# Tuning a helical minibinder against a DUF1772 protein

The starting design is a 93-residue minibinder that lays its second helix along a largely hydrophobic, helical face of its target, a DUF1772 domain-containing protein from Pteriomorphia. Its first helix adds a smaller contact at one end. All structures and binding changes here are computed, not measured.

Target sequence: MDLIEGCKIAAVFATGYMAGAGIYISLVEVQSRRSLPPKALWMQFTKSFKMAAKSMILSTLVTASAPTYLYFALEGSRSRNLWLVSPATFLVGSIYTFTVIIPEVNVMLDENVVEKKGEKWLEGAVERWNKRNLFRTLINTANFICTIVAAIRS

Starting binder sequence: EEEDDDDDDDDEDDANLTPEEREEKRAKRRRLRRIARAIMRGPAAFAAEPLEKARRRAGGPAGLLKVPAAAIFFALQYIFMKKWLKMFVKFSV

In silico complex, binder last:
């Protein structure tokens, strides 16, 4: 398997992971934790966020790097510009994550946040995160579809 | 060419650890940072390539006027890849 083929596989797998994990979180995990009392909600949210972040960060780095390499490696190809969709998605997703999502997550990760800000605040913050993550998931799913098309046409 | 970006984190969990456990956690974090930097060397080289191509095609200072969008795009990509890697290390320890 040469490097171009390997990067195509990596790009499709990583973008698929971002989409699939995001869909699973929104359809299953979000629903399952809504019945939890506030302290259990906090424990479940923070544990799940930290554990999921590791694999999702690695995958998102691949969604930027492998398609960027393919764009340059396939110079002259009729469809090589499709490989730029994933790096552009990475930039949009990164801006949204670091300016909108992470600031509130940092407050939510405080072990004493329920005592400091109250139970209603925590429930509201988790619901805001749920909506924000759904938005990221929709973008990542569209990117996954575009990445499949890029791989087929290249 | 930035080699090291040693962040001083206030980690509440460090207060609850023995000195030996605290040093072990810091050593693991340092090791993961070295690995992350090694991984980033490839993408950093890719971020420079479109700028150099545009400069060569244009020949000299006039070429720099034709690259700003590409340079911004790939510079931002590199910057955010660094931010994501720092976060990955933080959550891996």
């Amino acid at each position: 398997m040469d490097l171009i083929e390997g990067c195509k596989i990596a790009a499709v797998f990583a973008t698929g992971y971002m989409a699939g994990a995001g869909i699973y979180i929104s359809l299953v995990e979000v629903q399952s934790r809504r019945s939890l009392p506030p302290k259990a909600l906090w424990m479940q949210f923070t544990k799940s966020f930290k554990m999921a972040a590791k694999s999702m960060i690695l995958s998102t780095l691949v969604t930027a790097s492998a398609p960027t390499y393919l764009y340059f490696a396939l110079e002259g190809s009729r469809s090589r510009n499709l490989w730029l969709v994933s790096p552009a998605t990475f930039l949009v997703g990164s801006i949204y994550t670091f300016t909108v999502i992470i600031p509130e997550v940092n407050v939510m990760l405080d072990e004493n946040v329920v005592e400091k800000k109250g139970e209603k605040w925590l429930e509201g913050a988790v619901e805001r995160w749920n909506k924000r993550n759904l938005f990221r998931t929709l973008i990542n799913t569209a990117n996954f579809i575009c990445t499949i098309v890029a791989a087929i046409r290249s | 060419e930035e080699e090291d970006d040693d962040d001083d984190d206030d980690d509440e969990d460090d207060a609850n650890l023995t000195p030996e456990e605290r040093e072990e956690k810091r050593a693991k974090r340092r090791r993961l940072r070295r690995i992350a930097r090694a991984i980033m060397r490839g993408p950093a080289a890719f971020a420079a390539e479109p700028l150099e191509k545009a400069r060569r095609r244009a020949g000299g200072p006039a070429g720099l006027l034709k690259v700003p969008a590409a340079a911004i795009f790939f510079a931002l990509q590199y910057i955010f890849m660094k931010k994501w890697l720092k976060m990955f290390v933080k959550f891996s320890v």

Each round mutates the reference, the best design so far, and is compared with it. Mutations always refer to the binder.

## The second helix and its surroundings

Binder Pro50 rests on target Phe72, Phe80 on target Phe90, Ser94, Ile95 and Phe98, and Phe91 on target Phe49, Lys50, Ala53 and Leu109. Should I prioritize P50D+F80K+F91V when choosing binders to make?

No, predicted binding falls sharply, and no reliable pose emerges. Lysine puts a charge against a greasy patch, a plausible cause, though the mutations cannot be separated.

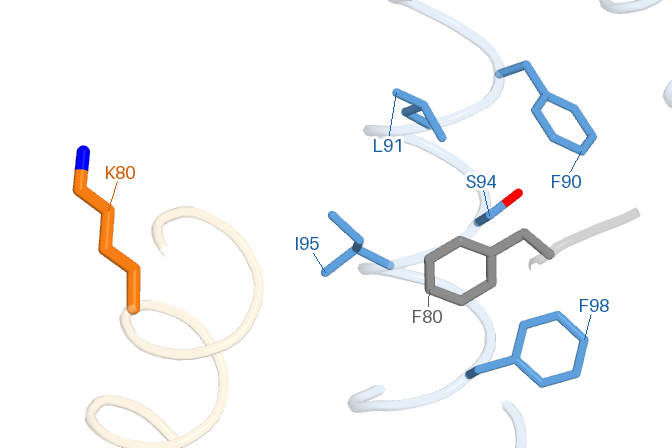
F80K beside target Phe90, Ser94, Ile95 and Phe98, with the old side chain gray, the new one orange and target residues blue. Each close-up shows one of several predicted models, with close polar atoms joined by dashes; only those that persist from model to model count as bonds in the text.

Binder Gln77 hydrogen-bonds to target Thr68 and lies against Ala64, Pro87 and Phe90. Binder Leu85 touches target Leu61, and Met87 touches target Ile57, Phe98 and Ile102. Would Q77E+L85P+M87I hurt the grip?

Yes, it is predicted to weaken binding greatly, leaving the binder's placement uncertain. Proline may disrupt the main binding helix, and glutamate may bury an unpaired charge.

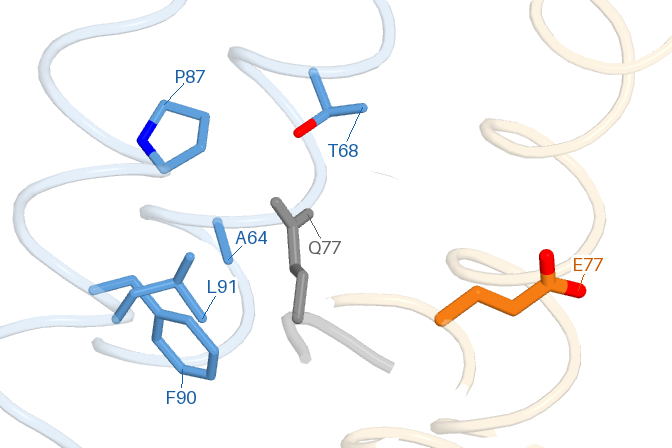
Q77E among target Ala64, Thr68, Pro87 and Phe90.

True or false: P50L, which replaces the proline resting on target Phe72, changes binding very little?

True, by prediction. Leucine meets the same ring, so one nonpolar contact apparently substitutes for another. The starting design remains the reference.

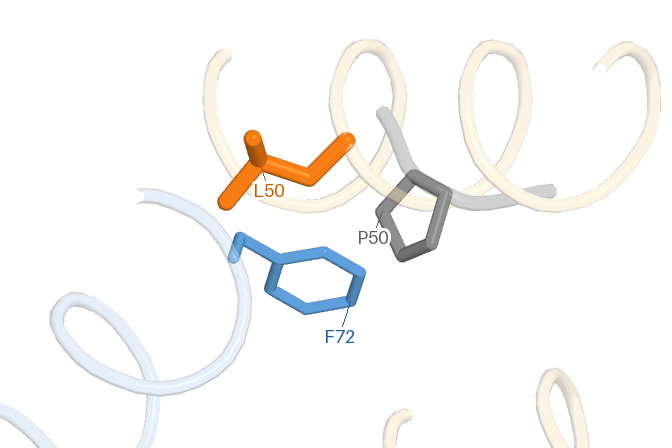
P50L next to target Phe72.

Beside Phe80, binder Met81 touches target Leu61 and Phe90. Binder Trp84 spans target Ile57, Thr60, Leu61, Phe90, Thr97 and Phe98, and hydrogen-bonds to Ser94. Does F80L+M81Y+W84A favour binding or disfavour it?

It strongly disfavours predicted binding, and no convincing complex forms. Alanine can supply neither tryptophan's surface nor its hydrogen bond, while tyrosine may fit poorly where flexible methionine sits.

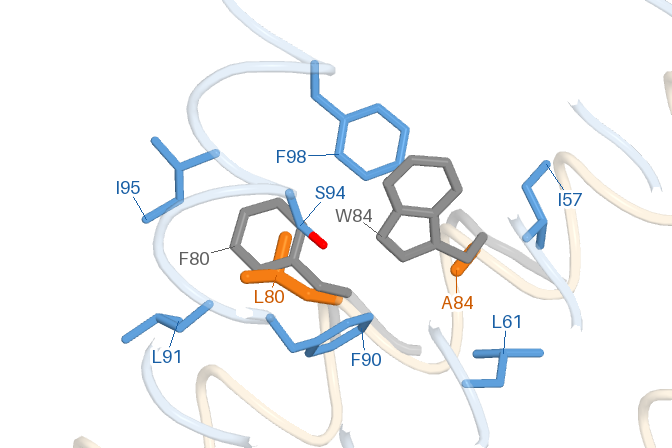
F80L and W84A facing target Ile57, Leu61, Phe90, Ser94 and Phe98.

Binder Phe74 leans on target Thr68 and Phe72, and Phe88 on target Lys54, Ile57 and Leu58. Should I prioritize F74L+W84T+F88E, which also replaces the central tryptophan?

No, expected binding drops steeply, with no dependable pose. Removing so much aromatic surface probably matters, and threonine may be too short to reach target Ser94.

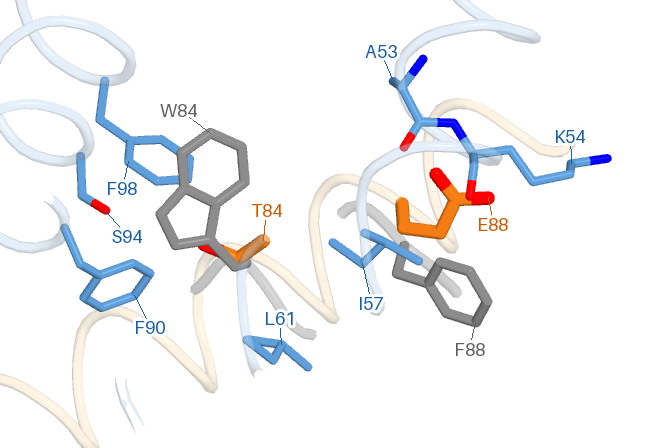
W84T and F88E near target Lys54, Ile57, Phe90 and Ser94.

Binder Phe73 covers target Pro87, Ala88 and Leu91. Would F73V+Q77Y+F88W, which also alters the partners of target Thr68 and Lys54, hurt the grip?

Yes, modelled binding is far weaker, and the binder finds no clear position. Valine offers less cover, while the larger rings may crowd their sites.

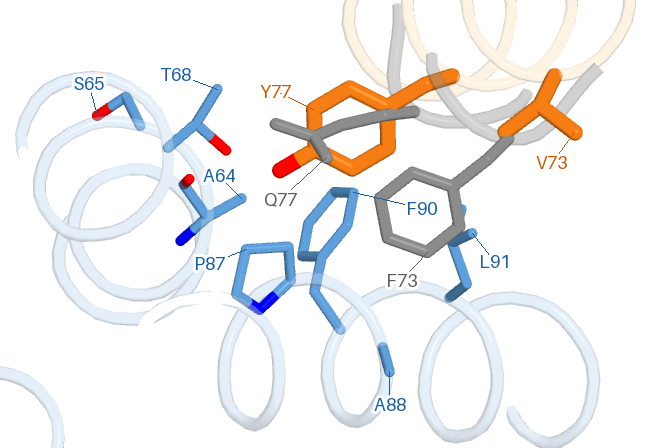
Q77Y and F73V near target Ala64, Thr68, Pro87 and Leu91.

Binder Gln77, Met81 and Trp84 all meet target Phe90. True or false: Q77Y+M81T+W84V changes binding very little?

False; predicted binding deteriorates badly, without a trustworthy pose. Both native hydrogen-bonding side chains are replaced, and threonine and valine, being branched near the backbone, tend to suit helices poorly.

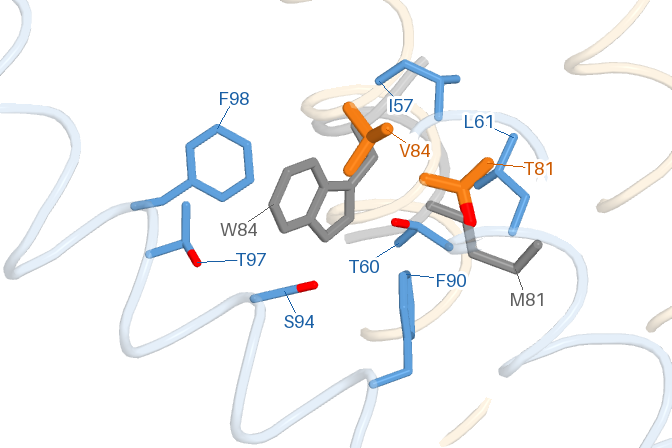
W84V and M81T opposite target Ile57, Leu61, Phe90 and Ser94.

## The flanks and ends of the interface

Binder Leu76 lies against target Leu91. Does L76M favour binding or disfavour it?

Neither, the prediction suggests. Methionine keeps that contact, as might be expected of a similarly sized hydrophobic side chain.

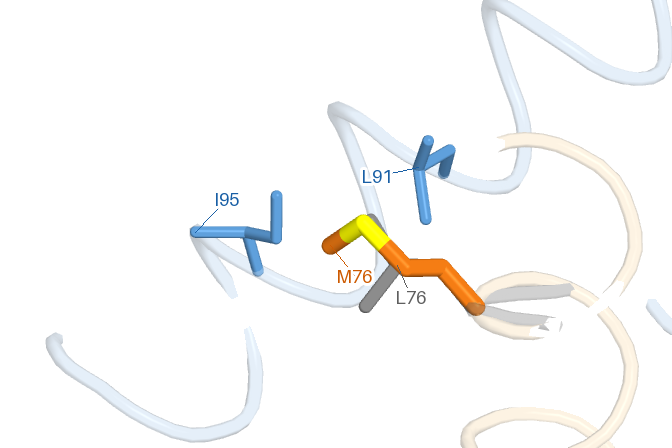
L76M beside target Leu91 and Ile95.

Binder Lys53, on the first helix, has no lasting contact with the target. Should I prioritize K53R?

There is no particular reason to, since computed binding stays about level. Arginine keeps the charge and only grazes target Phe72, probably too lightly to matter.

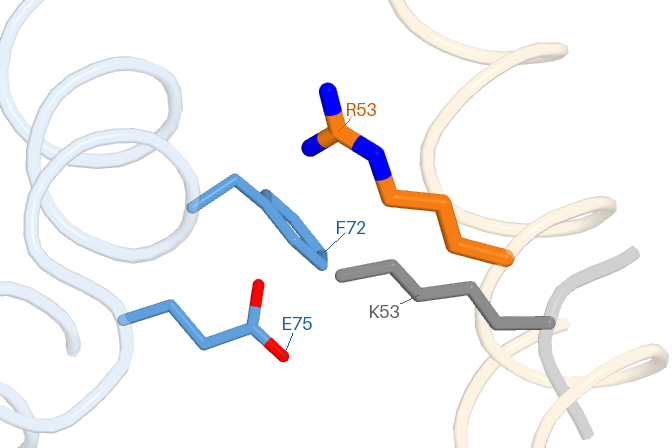
K53R near target Phe72 and Glu75.

Binder Glu49 makes no consistent contact, Gln77 bonds to target Thr68, and Ser92 just brushes target Lys54. Would E49W+Q77F+S92Y hurt the grip?

Yes, predicted binding suffers heavily, and no firm pose is found. The phenylalanine is the likeliest culprit, because it cannot hydrogen-bond to Thr68, but it is not tested alone.

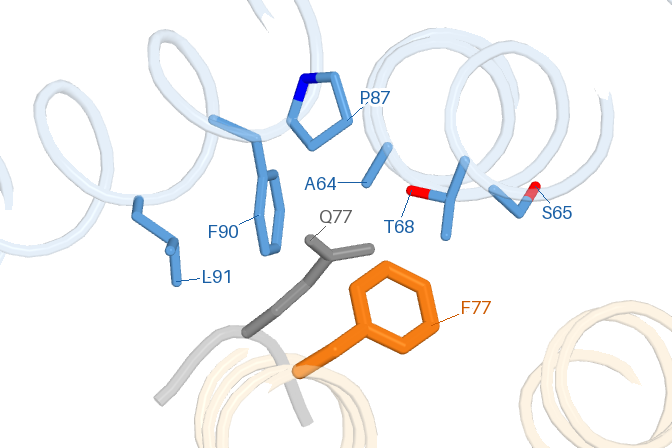
Q77F among target Ala64, Thr68, Pro87 and Phe90.

Binder Glu49 and Lys53 sit clear of the target, whereas Phe91 nestles among target Phe49, Lys50, Ala53 and Leu109. True or false: E49D+K53R+F91N changes binding very little?

True, as modelled, so the starting design is still the reference. Asp49 stays clear, Arg53 skims target Phe72 and Glu75, and Asn91 retains only target Lys50. Binder Met81 gains target Ser65, Phe73 loses target Ala88, and target Ile57 trades binder Trp84 and Met87 for Leu85. The terminal ring seems dispensable, at least in this combination.

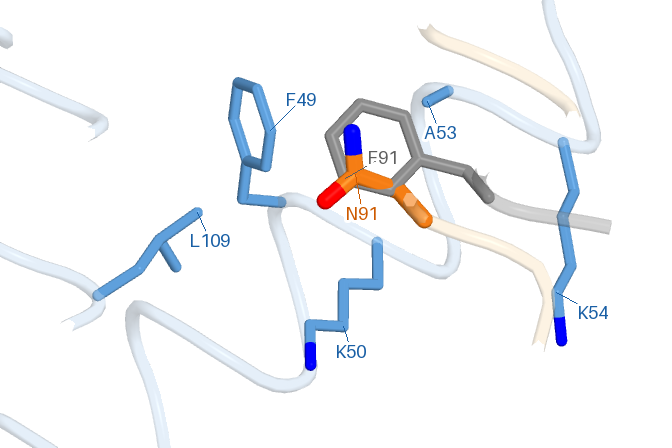
F91N near target Phe49, Lys50, Ala53 and Leu109.

Binder Pro50 has target Phe72 as its partner. Does P50E favour binding or disfavour it?

It strongly favours predicted binding, and this variant becomes the reference. Glu50 still rests on Phe72. Binder Phe73 takes over target Thr68 from Phe74 and leaves target Ala88, while binder Asp13 approaches the like-charged target Glu111. These contacts do not explain the gain. Because leucine here makes little difference, removing proline is apparently not enough; glutamate's charge may help position the first helix.

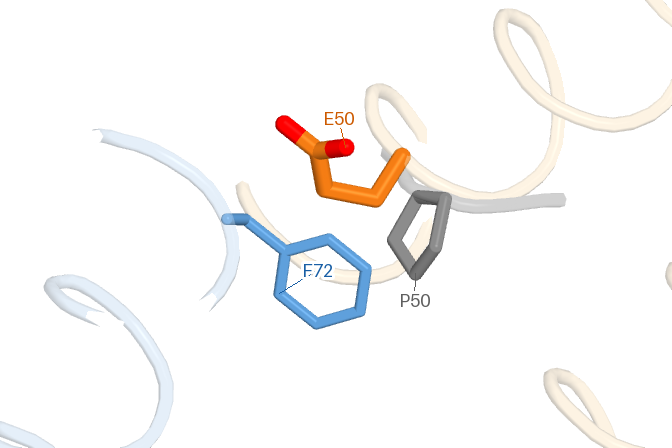
P50E next to target Phe72.

Binder Asn16 lies in a loop with no stable target contact. Should I prioritize N16H on top of P50E?

Nothing argues for it, as expected binding hardly moves. Histidine merely brushes target Glu111, and the mutation is not carried forward.

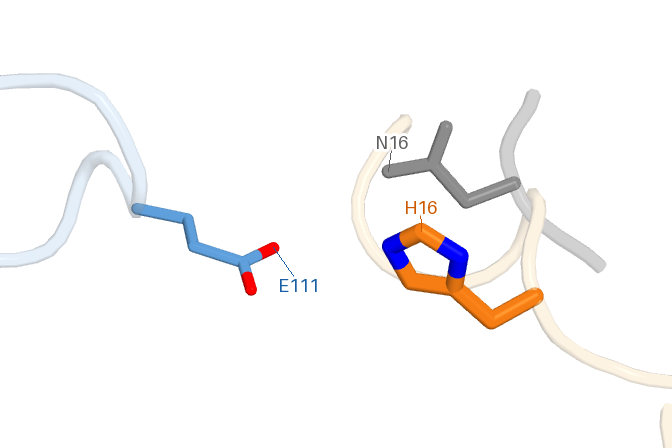
N16H near target Glu111.

## The centre and the helices around it

Binder Arg34 has no regular target partner. Binder Phe80 and Trp84 share target Phe90, Ser94 and Phe98, with the tryptophan donating a hydrogen bond to the serine. Would R34A+F80L+W84H hurt the grip?

No, it is predicted to improve it, and all three mutations join P50E in the reference. Ala34 stays off the target. Leu80 keeps those shared partners and exchanges target Ile95 for Leu91, which binder Leu76 largely releases. His84 gives up target Ile57, Leu61 and Thr97 but retains Thr60, Phe90, Phe98 and the bond to Ser94. Binder Gln77 gains a hydrogen bond to the backbone of target Ala64.

Smaller side chains may let the helix seat better, though no single mutation can be credited. F80L also appears in the earlier, much weaker combination with M81Y and W84A, so its context evidently matters.

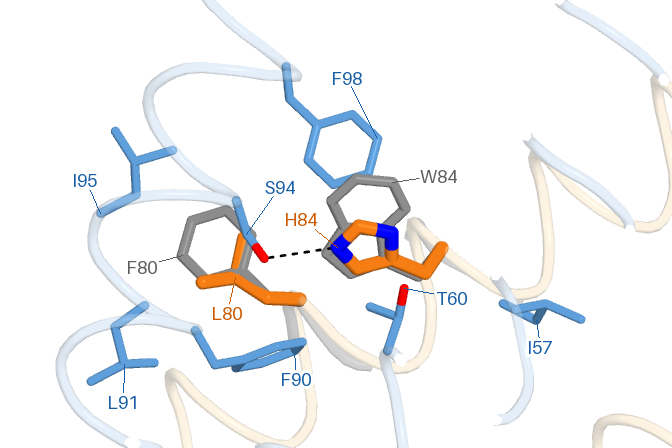
W84H and F80L against target Thr60, Phe90, Leu91, Ser94 and Phe98.

On the binder's first helix, Ile39 grazes target Leu61, Phe46 sits against target Tyr69 and Phe72, and Glu50 touches that same Phe72. True or false: I39A+F46L+E50R changes binding very little?

False; computed binding deteriorates sharply. Ala39 and Leu46 hold no steady contact, although Arg50 still reaches Phe72. Binder Phe73 slips off target Thr68 and Gln77 loses its packing against target Ala64, while Leu76 regains target Leu91. Losing the aromatic contact and reversing the charge at position 50 could both contribute.

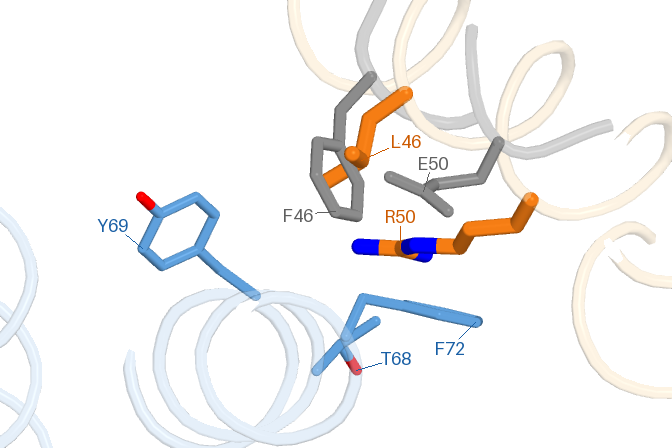
F46L and E50R near target Thr68, Tyr69 and Phe72.

Binder Leu76 now only skims target Leu91, Gln77 bonds to target Thr68 and the Ala64 backbone, and Leu85 covers target Ile57 and Leu61. Does L76F+Q77E+L85P favour binding or disfavour it?

It heavily disfavours predicted binding, and no credible pose remains. Glutamate lacks glutamine's amide hydrogen-bond donor, and proline again threatens the helix. These two only ever appear together, so their effects stay entangled.

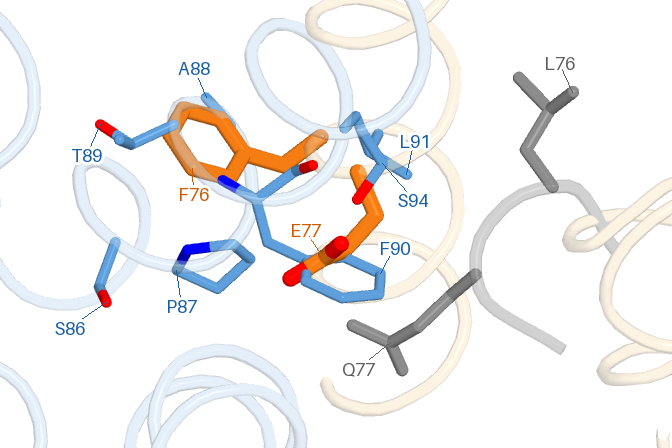
Q77E and L76F near target Pro87, Phe90 and Leu91.

## What this target wants

The best design carries R34A+P50E+F80L+W84H. Its predicted binding is far better than the start's, and its confidently modelled interface includes a salt bridge from binder Arg57 to target Glu75.

Final binder sequence: EEEDDDDDDDDEDDANLTPEEREEKRAKRRRLRAIARAIMRGPAAFAAEELEKARRRAGGPAGLLKVPAAAIFFALQYILMKKHLKMFVKFSV

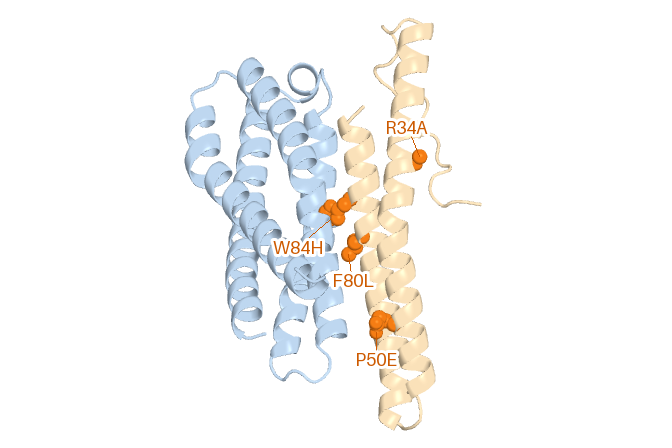
The whole final complex, with the target pale blue, the binder pale orange and side chains that differ from the start as orange spheres.

The predictions favour an unbroken second helix with a hydrophobic face: binder Phe73, Phe74, Leu80, Met81, Leu85, Met87 and Phe88. Within that face they favour polar side chains with partners, namely Gln77 for target Thr68 and Ala64, and histidine or tryptophan at binder position 84 for target Ser94. On the first helix, they favour glutamate at position 50, the only gain traced to a single mutation, and keeping Phe46 against target Tyr69 and Phe72. Binder positions 16, 53, 76 and 91 tolerate some change.

The predictions argue against proline at binder position 85, new charges in the hydrophobic face, aromatic rings at 77 and small side chains at 84, although each warning rests on combined mutations.